# Substitutions in an antibody Fv directed at an acyl-CoA thioesterase

The target was an acyl-CoA thioesterase from Alphaproteobacteria.

Target sequence: MKHTGVMTFTVGWGDCSPSGAVFYPNYFRWFDAAMWNFFDQADWPLRAMEAEHGNVGLPLIETHVNFKRPCRLHDLLRLETSITAFARKTLDMSHTLFNGDKIAIEASDIRFWGVKHPDGSGRLKAALIPEKVVTYFSV

Starting Fv, with each chain numbered sequentially: VH: EVQLQQSGPELVKPGASVKISCKASGYTFTDYSMHWVKQSHGKSLEWVGYTLPRSGKTGYNQKFKSKATLTLDNSSRTAYMELRSLTSEDSAVYYCVRYGVDDDDSINFYWGQGTTLTVSS VL: DIKMTQSPSSMYASLGERVTITCKASQGILFFLSWFQQKPGKSPKTLIYRISNLADGVPSRFSGSGSGQDYSLTISSLEYEDMGIYYCLQTIQNPPTFGAGTKLELK

Computed backbone of the complex, before any changes:
């Protein structure tokens, strides 16, 4: 794939449980932020895809997360994110969270290309990924 | 009409191996992950692992990593699970399960009919 | 591994009764919670995905709720066809793990 997104940040108290370890759900907030950052760093931000293609999100369908070691207050983290595959209505993303030189987490996500559902319920519908999007990230 | 057709029941001796098949039809095989689930004593459900046809990626529950091998044949739209060094603890019903976004845009699990494995001395 | 604790392990209920089955995760699982029904001799069938979304063809008497670590499945008015075993499943991390099941029997 053409691009790898990178976020670097230090774990703060707001990220942690009382023990000083990262509160588990915050890893998923970071993966979501990394997904947004990936598209920003590839010079095609998701906000532009919303305006141009009607995309209103990339909701998770499936995630396979392997936690290898915990992260703690003051750790310097590097989160690498890439698209690894496309299907008709979904895309696969990979997240690797480094704590120093060591891998703390490996994640593989499957997300769907979301548009507003035509039934007016406010829920999302999976739609075909535009070919221009697939071509842009595959070359 | 999504259909997962599993191979028939197996009666095997301890120490043998068995290969269970799951033939998929009614959908684009490469669009969806394929999962395997063990059901012991008609109730206990345990995830064994998954395969992803479009990338060839596989993942295992560590409990089963030395027991099971998951493979695919994309041309025949068939997933396989080989169980080795069988013991009576491996006697169970094994399901293949397709997971993902359906053509009607709901998220669903489609289960095969199950394959009963009996390991008996 | 995330442990999923279902309560009760079995229960008896009368036709028309409101039934609630609970599932507690050993840690937060966000929206990665599904419910399944298994009738005798059959494969499991999806009832609910992502906490509260009914799968296609599931009667509206079924509903799901919860957040964090605590989740529930409710049948608003029990029918004869609802007999079976109910399972929750977390899919937030590998390995995905099921609850031990709740057997629902009519009486």
């Amino acid at each position: 794939m053409k691009h790898t997104g990178v976020m670097t940040f230090t774990v703060g108290w707001g990220d942690c449980s009382p023990s000083g370890a990262v509160f588990y759900p915050n890893y998923f907030r970071w993966f979501d932020a990394a997904m947004w950052n990936f598209f920003d760093q590839a010079d095609w931000p998701l906000r532009a895809m919303e305006a141009e293609h009607g995309n209103v999100g990339l909701p998770l369908i499936e995630t396979h997360v392997n936690f290898k070691r915990p992260c703690r207050l003051h750790d310097l983290l590097r989160l690498e994110t890439s698209i690894t595959a496309f299907a008709r209505k979904t895309l696969d993303m990979s997240h690797t969270l480094f704590n120093g030189d060591k891998i703390a987490i490996e994640a593989s996500d499957i997300r769907f290309w979301g548009v507003k559902h035509p039934d007016g319920s406010g829920r999302l519908k999976a739609a075909l990924i535009p070919e221009k999007v697939v071509t842009y990230f595959s070359v | 009409e999504v259909q997962l057709q599993q191979s028939g029941p197996e009666l095997v001796k301890p120490g043998a191996s068995v290969k269970i098949s799951c033939k998929a039809s009614g959908y684009t095989f490469t669009d969806y992950s394929m999962h395997w689930v063990k059901q012991s004593h008609g109730k206990s459900l345990e995830w064994v692992g998954y395969t992803l046809p479009r990338s060839g990626k596989t993942g295992y529950n560590q409990k089963f990593k030395s027991k099971a091998t998951l493979t695919l044949d994309n041309s025949s739209r068939t997933a396989y699970m080989e169980l080795r060094s069988l013991t009576s603890e491996d006697s169970a019903v094994y399901y293949c399960v397709r997971y993902g976004v359906d053509d009607d845009d709901s998220i669903n699990f489609y289960w095969g009919q199950g394959t009963t494995l009996t390991v008996s001395s | 591994d995330i442990k999923m604790t279902q309560s009760p392990s079995s229960m008896y209920a009368s036709l028309g009764e409101r039934v609630t089955i609970t599932c507690k995760a050993s840690q937060g699982i966000l929206f990665f919670l599904s419910w399944f029904q298994q009738k005798p001799g059959k494969s499991p069938k999806t009832l609910i995905y992502r906490i509260s979304n009914l799968a296609d063809g599931v009667p509206s008497r079924f509903s799901g709720s919860g957040s964090g670590q605590d989740y529930s499945l409710t049948i608003s008015s029990l029918e004869y066809e609802d007999m079976g075993i109910y399972y929750c499943l977390q899919t937030i991390q590998n390995p995905p793990t099921f609850g031990a099941g709740t057997k629902l029997e009519l009486k």

All structures and binding outcomes described here were computed, and none was measured experimentally.

## Light CDR3 and the heavy-chain loops

Round 1 made the substitution light Thr91Met in the starting design, where the threonine only grazed target Thr63. The result was a large predicted gain, and the variant became the reference, the design on which later rounds were built and against which they were judged. Methionine also only grazed Thr63, so its own contacts did not explain the gain. Elsewhere, heavy Asp31 added packing and a backbone hydrogen bond with target Arg88, and heavy Arg54 reached target Ala85, while heavy Lys57 lost its hydrogen bond to target Ser108. The longer side chain may have acted indirectly, by adjusting how the loops sat.

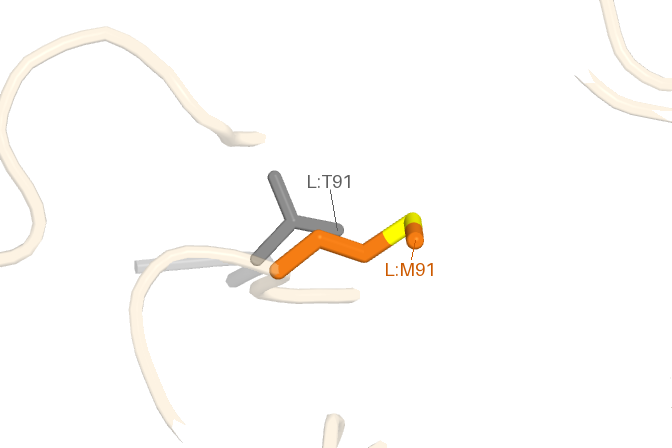
Light Thr91Met, with the old side chain in gray and the new in orange; target residues, blue in these close-ups, are too distant to appear here. Dashes in these pictures mark polar contacts in a single prediction; a bond that most other predictions lack is treated as absent in the text.

Round 2 combined heavy Ser33Asn and heavy Asp105Glu. Ser33, in CDR1, hydrogen-bonded to target Glu62, while Asp105, in CDR3, lay against target Lys125 and bonded to the backbone of Ala126. The pair was predicted to be strongly deleterious, and no reliable binding mode emerged. Both substitutions lengthened a polar side chain and could have displaced a bonding group, but their effects could not be separated.

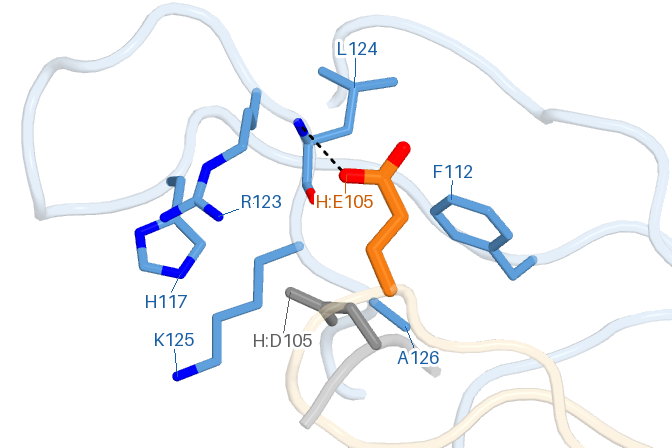
Heavy Asp105Glu, shown with target Phe112, His117 and Arg123 through Ala126.

Round 3 tested light Asn94Phe. This CDR3 asparagine packed against target His64, hydrogen-bonded to His64 and Asn66, and paired its backbone with that of Val65. The variant was a far poorer predicted binder and could not be placed on the target with confidence. A phenyl ring cannot replace an amide's hydrogen bonds, and its bulk may also have disrupted the backbone pairing.

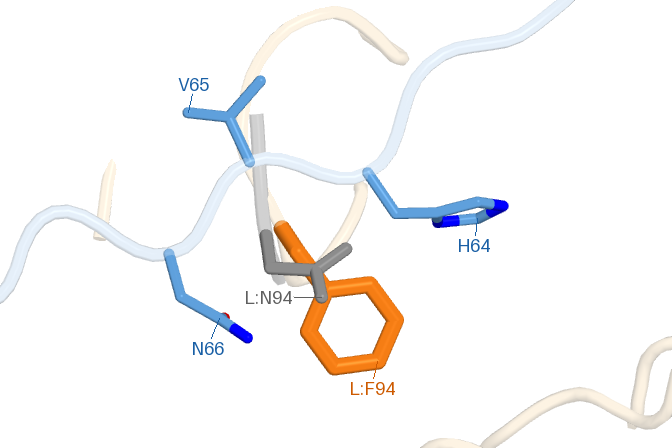
Light Asn94Phe beside target His64, Val65 and Asn66.

In round 4, heavy His35Asn replaced another CDR1 hydrogen-bond partner of target Glu62. A large predicted loss followed, again without a dependable model of the complex. Asparagine can donate hydrogen bonds, but it is shorter than histidine and may have been unable to reach the carboxylate.

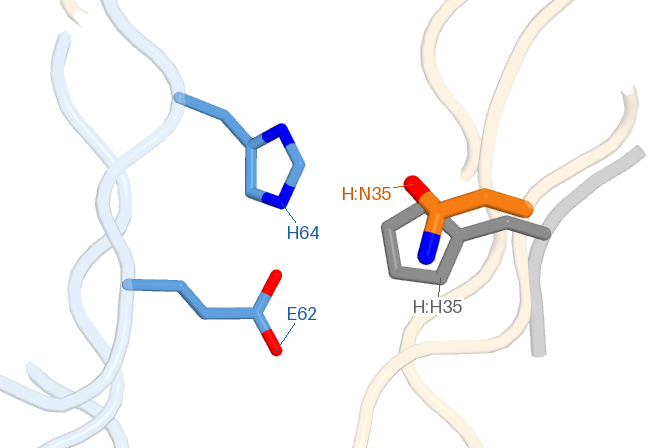
Heavy His35Asn with target Glu62 and His64.

## The surfaces at target Ile110 and Arg88

Round 5 introduced heavy Leu52Phe in CDR2, where leucine rested on target Ile110. The substitution was predicted to be harmful. Phenylalanine touched more of the target, adding His64 and Ser108, and heavy Tyr99 gained contact with target Ile61. However, heavy Arg54 stopped packing against target Asp92, and heavy Ile107 came away from Ile61. The ring probably fitted only at its neighbors' expense.

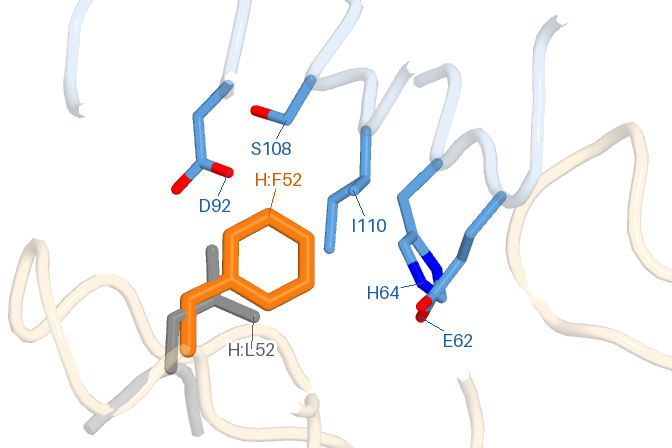
Heavy Leu52Phe among target Glu62, His64, Asp92, Ser108 and Ile110.

Round 6 examined heavy Asp31Pro. The CDR1 aspartate packed against target Ala87 and Arg88, and held Arg88 through both a salt bridge and a hydrogen bond to its backbone. This variant was far inferior by the score. Proline merely brushed target Ala87 and Thr90, and although heavy Lys57 traded packing on target Ser108 for a hydrogen bond, nothing replaced the salt bridge. Loss of the charge pair was the likely cause, perhaps compounded by proline's constraint on the loop.

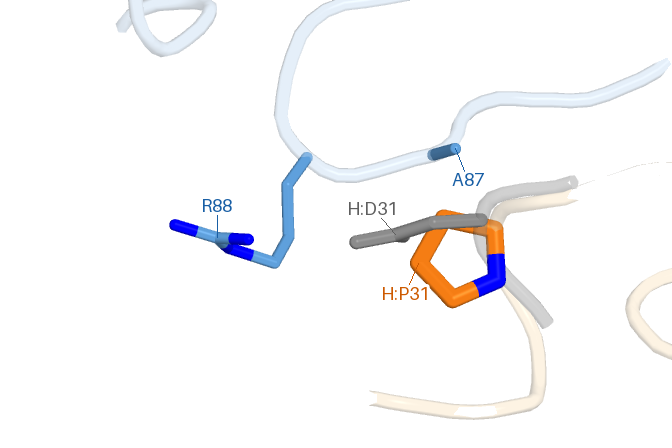
Heavy Asp31Pro next to target Ala87 and Arg88.

## Heavy CDR3 and light CDR1

Round 7 paired heavy Tyr99Leu with light Gln27Arg. Tyr99, in CDR3, packed against target Glu62 and hydrogen-bonded to the backbone of Ile61; Gln27, in CDR1, made only marginal contact with target Tyr24. Together they were predicted to be beneficial, and the variant became the new reference, retaining light Met91. Leu99 kept the Glu62 contact without the hydrogen bond, and Arg27 lay against Tyr24, as suits a long cationic side chain beside an aromatic ring. Heavy Thr28 also gained a hydrogen bond to target Arg88, and light Asn94 packed against target Val65, though heavy Lys57 left target Ser108. Neither substitution could be credited alone.

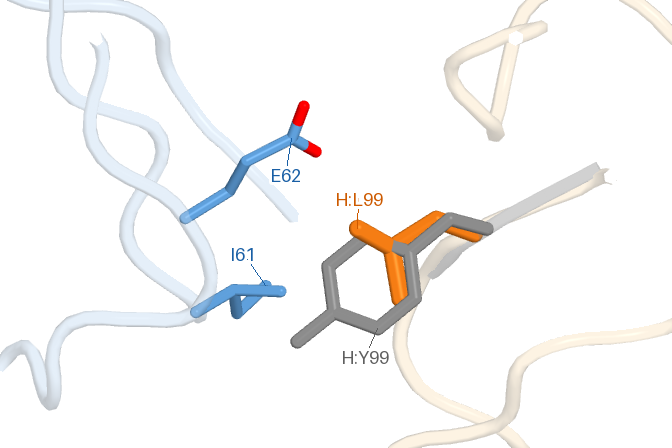
Heavy Tyr99Leu with target Ile61 and Glu62.

Round 8 brought together heavy Leu52Thr and light Phe32Arg. In this reference, Leu52 lightly touched target Asp92 and Ile110, whereas Phe32, in CDR1, covered target Leu60, Ile61 and Thr63. The combination was predicted to be very harmful and yielded no trustworthy binding geometry. Placing a charge against that largely nonpolar patch was a plausible cause, although the smaller, polar threonine may have contributed.

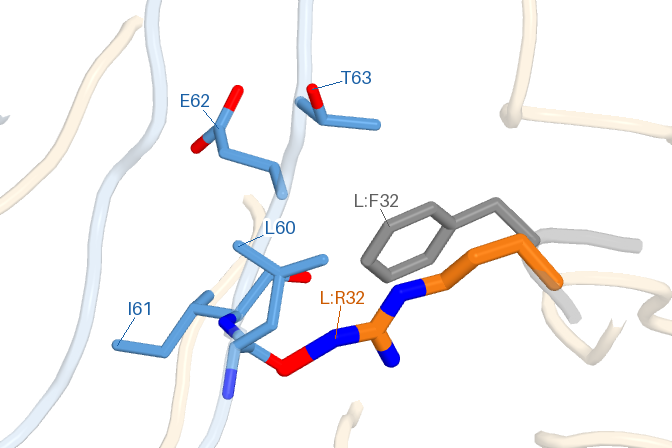
Light Phe32Arg facing target Leu60, Ile61, Glu62 and Thr63.

Round 9 combined heavy Asp105Tyr with light Arg27Gln, a return to the starting residue. Asp105 lay against target Lys125, and Arg27 against target Tyr24. The outcome was a large predicted loss, with no convincing placement of the Fv. Because glutamine had been accommodated in earlier designs, suspicion fell more on the tyrosine, which put a bulky ring in place of a small acid near a lysine. The round did not isolate it, however.

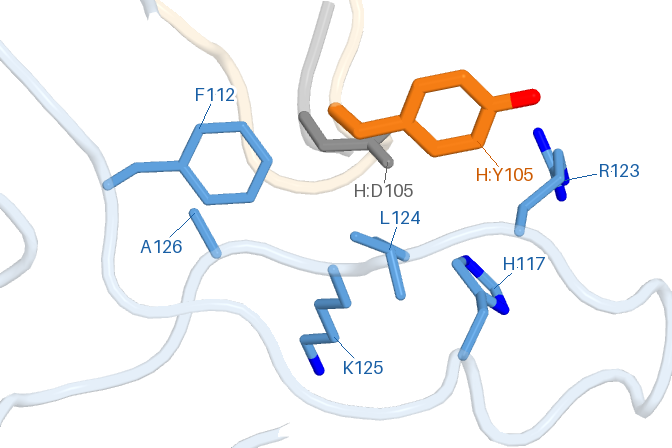
Heavy Asp105Tyr, shown with target Phe112, His117 and Arg123 through Ala126.

## Heavy CDR2 and the neighboring loops

Round 10 tried heavy Leu52His, replacing the leucine that skimmed target Asp92 and Ile110. The variant was a much poorer predicted binder. Histidine kept only a faint contact with Ile110. Light Gln93 gained packing on target Tyr24, but heavy Thr28 and Asp31 both lost hydrogen bonds to target Arg88, and Asp31 lost its packing there too. A rigid, polar ring at position 52 may have disturbed the adjacent CDR1.

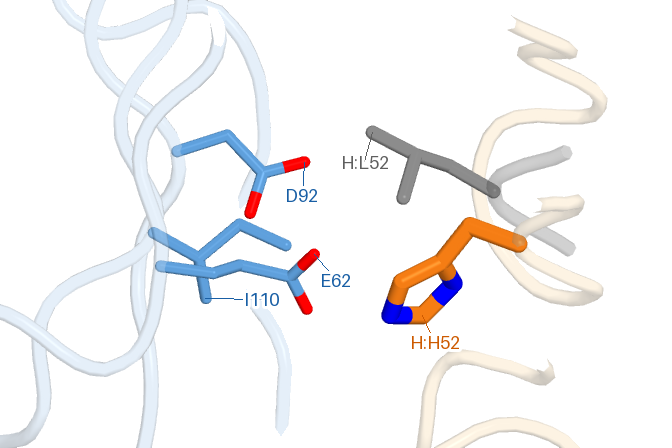
Heavy Leu52His near target Glu62, Asp92 and Ile110.

Round 11 joined heavy Leu52Ala to light Arg27Leu, altering the light touch on target Asp92 and Ile110 and the packing on target Tyr24, respectively. The pair was predicted to be strongly deleterious. Leu27 still packed against Tyr24, while Ala52 no longer reached Ile110. Heavy Arg54 lost its packing and salt bridge with Asp92, despite bonding to the backbone of target Phe86, and heavy Lys57 bonded to target Ser108. These shifts centered on CDR2, suggesting that leucine had helped position that loop, though a cost from Leu27 could not be excluded.

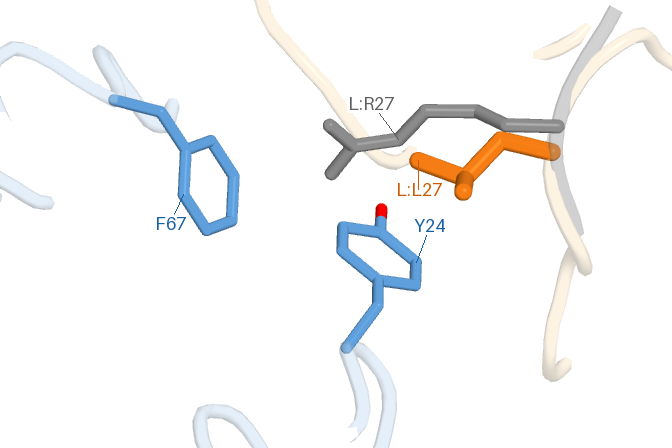
Light Arg27Leu with target Tyr24 and Phe67.

Round 12 made heavy Asp31Thr and heavy Tyr50Phe. Asp31 supplied packing, a hydrogen bond and a salt bridge to target Arg88, and Tyr50, in CDR2, rested against target His64. By the score this design was far inferior, and its binding mode was uncertain. Removing the acid was consistent with the loss seen for proline, but the role of the missing tyrosine hydroxyl remained unresolved.

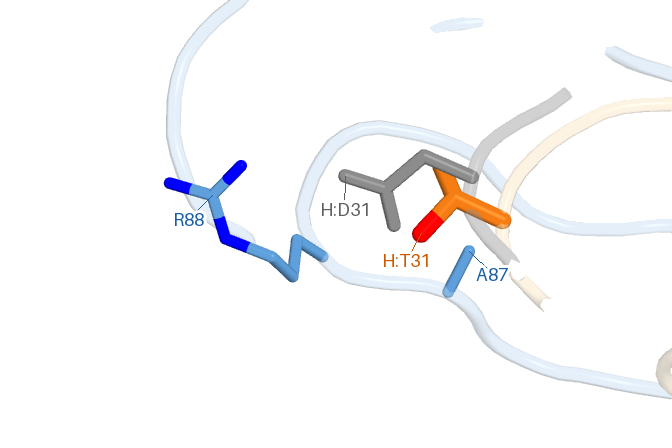
Heavy Asp31Thr beside target Ala87 and Arg88.

Round 13 combined heavy Arg54Ser and light Arg27Asn. Arg54, in CDR2, lay across target Ala85, Ala87 and Asp92 and formed a salt bridge with Asp92; Arg27 packed on target Tyr24. The pair was predicted to be neutral, and the reference was kept. Ser54 retained only Ala87, Asn27 made no lasting contact, and heavy Asp31 lost its hydrogen bond to the target Arg88 backbone. Possible compensation came from light Leu30 reaching Tyr24 and heavy Lys57 bonding to target Ser108. Neither arginine appeared essential, perhaps because their contacts were exposed to water and easily exchanged.

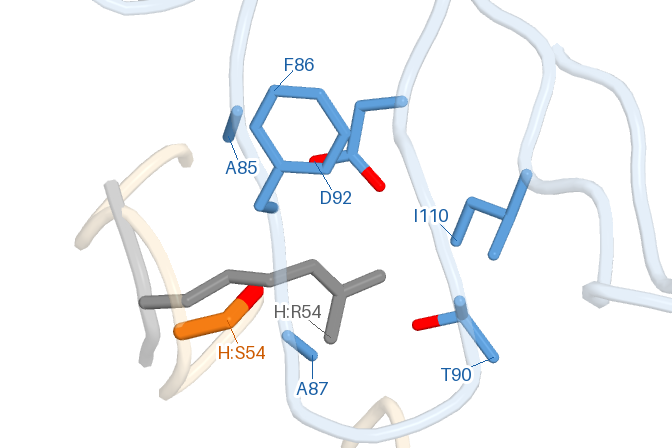
Heavy Arg54Ser among target Ala85, Phe86, Ala87, Thr90, Asp92 and Ile110.

## Contacts with target Arg88, His64 and Phe28

Round 14 tested heavy Asp31Arg at the aspartate that packed against target Arg88 and formed a salt bridge and hydrogen bond with it. This was predicted to be highly harmful. Arg31 still packed against Arg88, but now brought like charges together. Heavy Thr28 lost its bond to Arg88 and heavy Val101 left target Ala126, while new contacts formed from heavy Lys57 to target Ser108 and from light Gln93 to target Tyr24. Like proline and threonine, arginine lacked the negative charge that this site seemed to require, and it probably added repulsion.

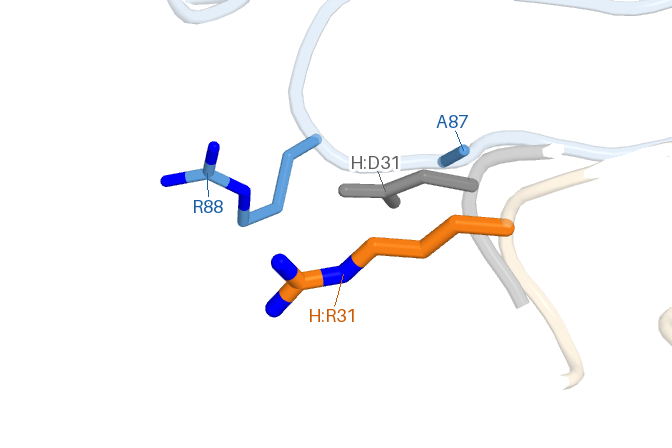
Heavy Asp31Arg with target Ala87 and Arg88.

In round 15, heavy Tyr50Val replaced the ring that lay against target His64. The design was a far poorer predicted binder. Valine still touched His64, and the only contact lost elsewhere was the packing of heavy Arg54 on target Asp92, so the contacts explained little. The small side chain may have left space unfilled; like phenylalanine in round 12, it also lacked the hydroxyl.

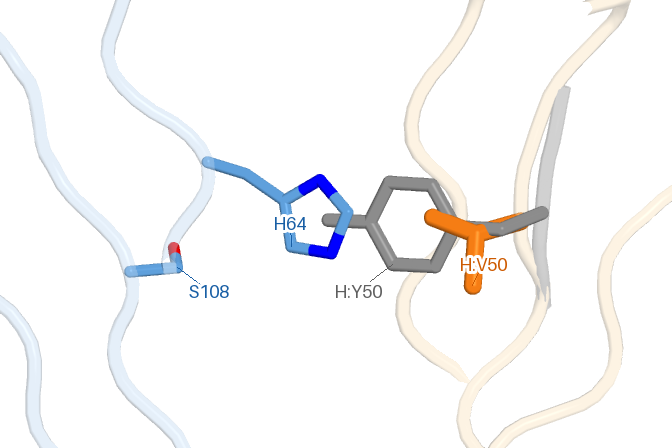
Heavy Tyr50Val near target His64 and Ser108.

Round 16 made light Ile92Leu in CDR3, where isoleucine packed against target Phe28. The exchange was predicted to be deleterious. Leucine touched both Phe28 and Tyr24, and heavy Trp47 reached target His64, but light Phe32 lost contact with target Ile61. Moving the side-chain branch may have disturbed the neighboring nonpolar packing by more than the added contacts could repay.

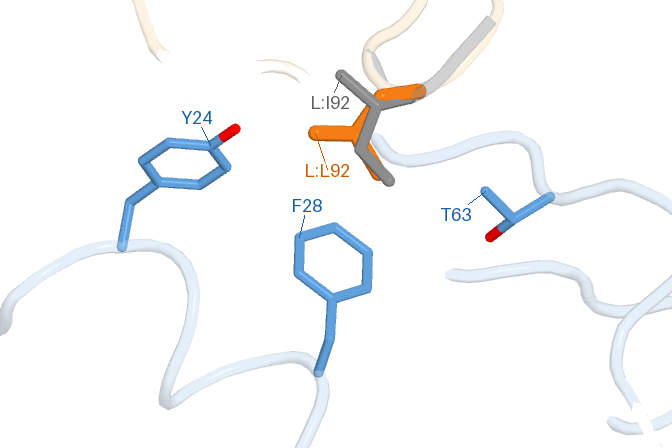
Light Ile92Leu with target Tyr24, Phe28 and Thr63.

## The design and its interface

The best design was the reference from round 7, carrying light Thr91Met, light Gln27Arg and heavy Tyr99Leu. It was a far better predicted binder than the starting Fv, and its interface was modelled with confidence.

Final sequence: VH: EVQLQQSGPELVKPGASVKISCKASGYTFTDYSMHWVKQSHGKSLEWVGYTLPRSGKTGYNQKFKSKATLTLDNSSRTAYMELRSLTSEDSAVYYCVRLGVDDDDSINFYWGQGTTLTVSS VL: DIKMTQSPSSMYASLGERVTITCKASRGILFFLSWFQQKPGKSPKTLIYRISNLADGVPSRFSGSGSGQDYSLTISSLEYEDMGIYYCLQMIQNPPTFGAGTKLELK

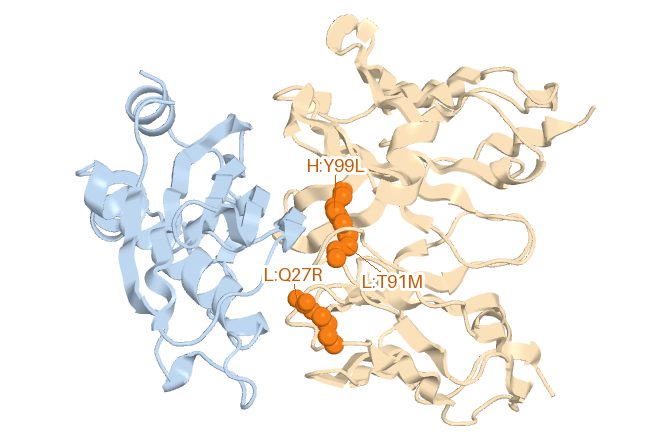
The whole final complex, with the target in pale blue, the binder in pale orange and the side chains that differ from the start as orange spheres.

Along the target strand from Ile61 to Asn66, the predictions favored precisely sized partners: heavy His35 and probably Ser33 for hydrogen bonds to Glu62, heavy Tyr50 against His64, and light Asn94 for bonds to Val65 and Asn66. At target Arg88 they favored an acid, heavy Asp31. Nonpolar surfaces suited light Ile92 against target Phe28 and, on less direct evidence, light Phe32 over target Leu60 and Ile61. Near target Ile110, a medium aliphatic residue, heavy Leu52, outperformed every alternative tried, and near target Lys125 the short heavy Asp105 appeared preferable, though it was changed only in pairs.

The predictions also favored methionine over threonine at light 91 and heavy Leu99 together with light Arg27, while tolerating the joint replacement of heavy Arg54 and light Arg27 by smaller polar residues. They argued against a positive charge facing target Arg88, new rings at heavy 52 or light 94, smaller residues at heavy 35 or 50, and extra contacts gained at the cost of the surrounding fit.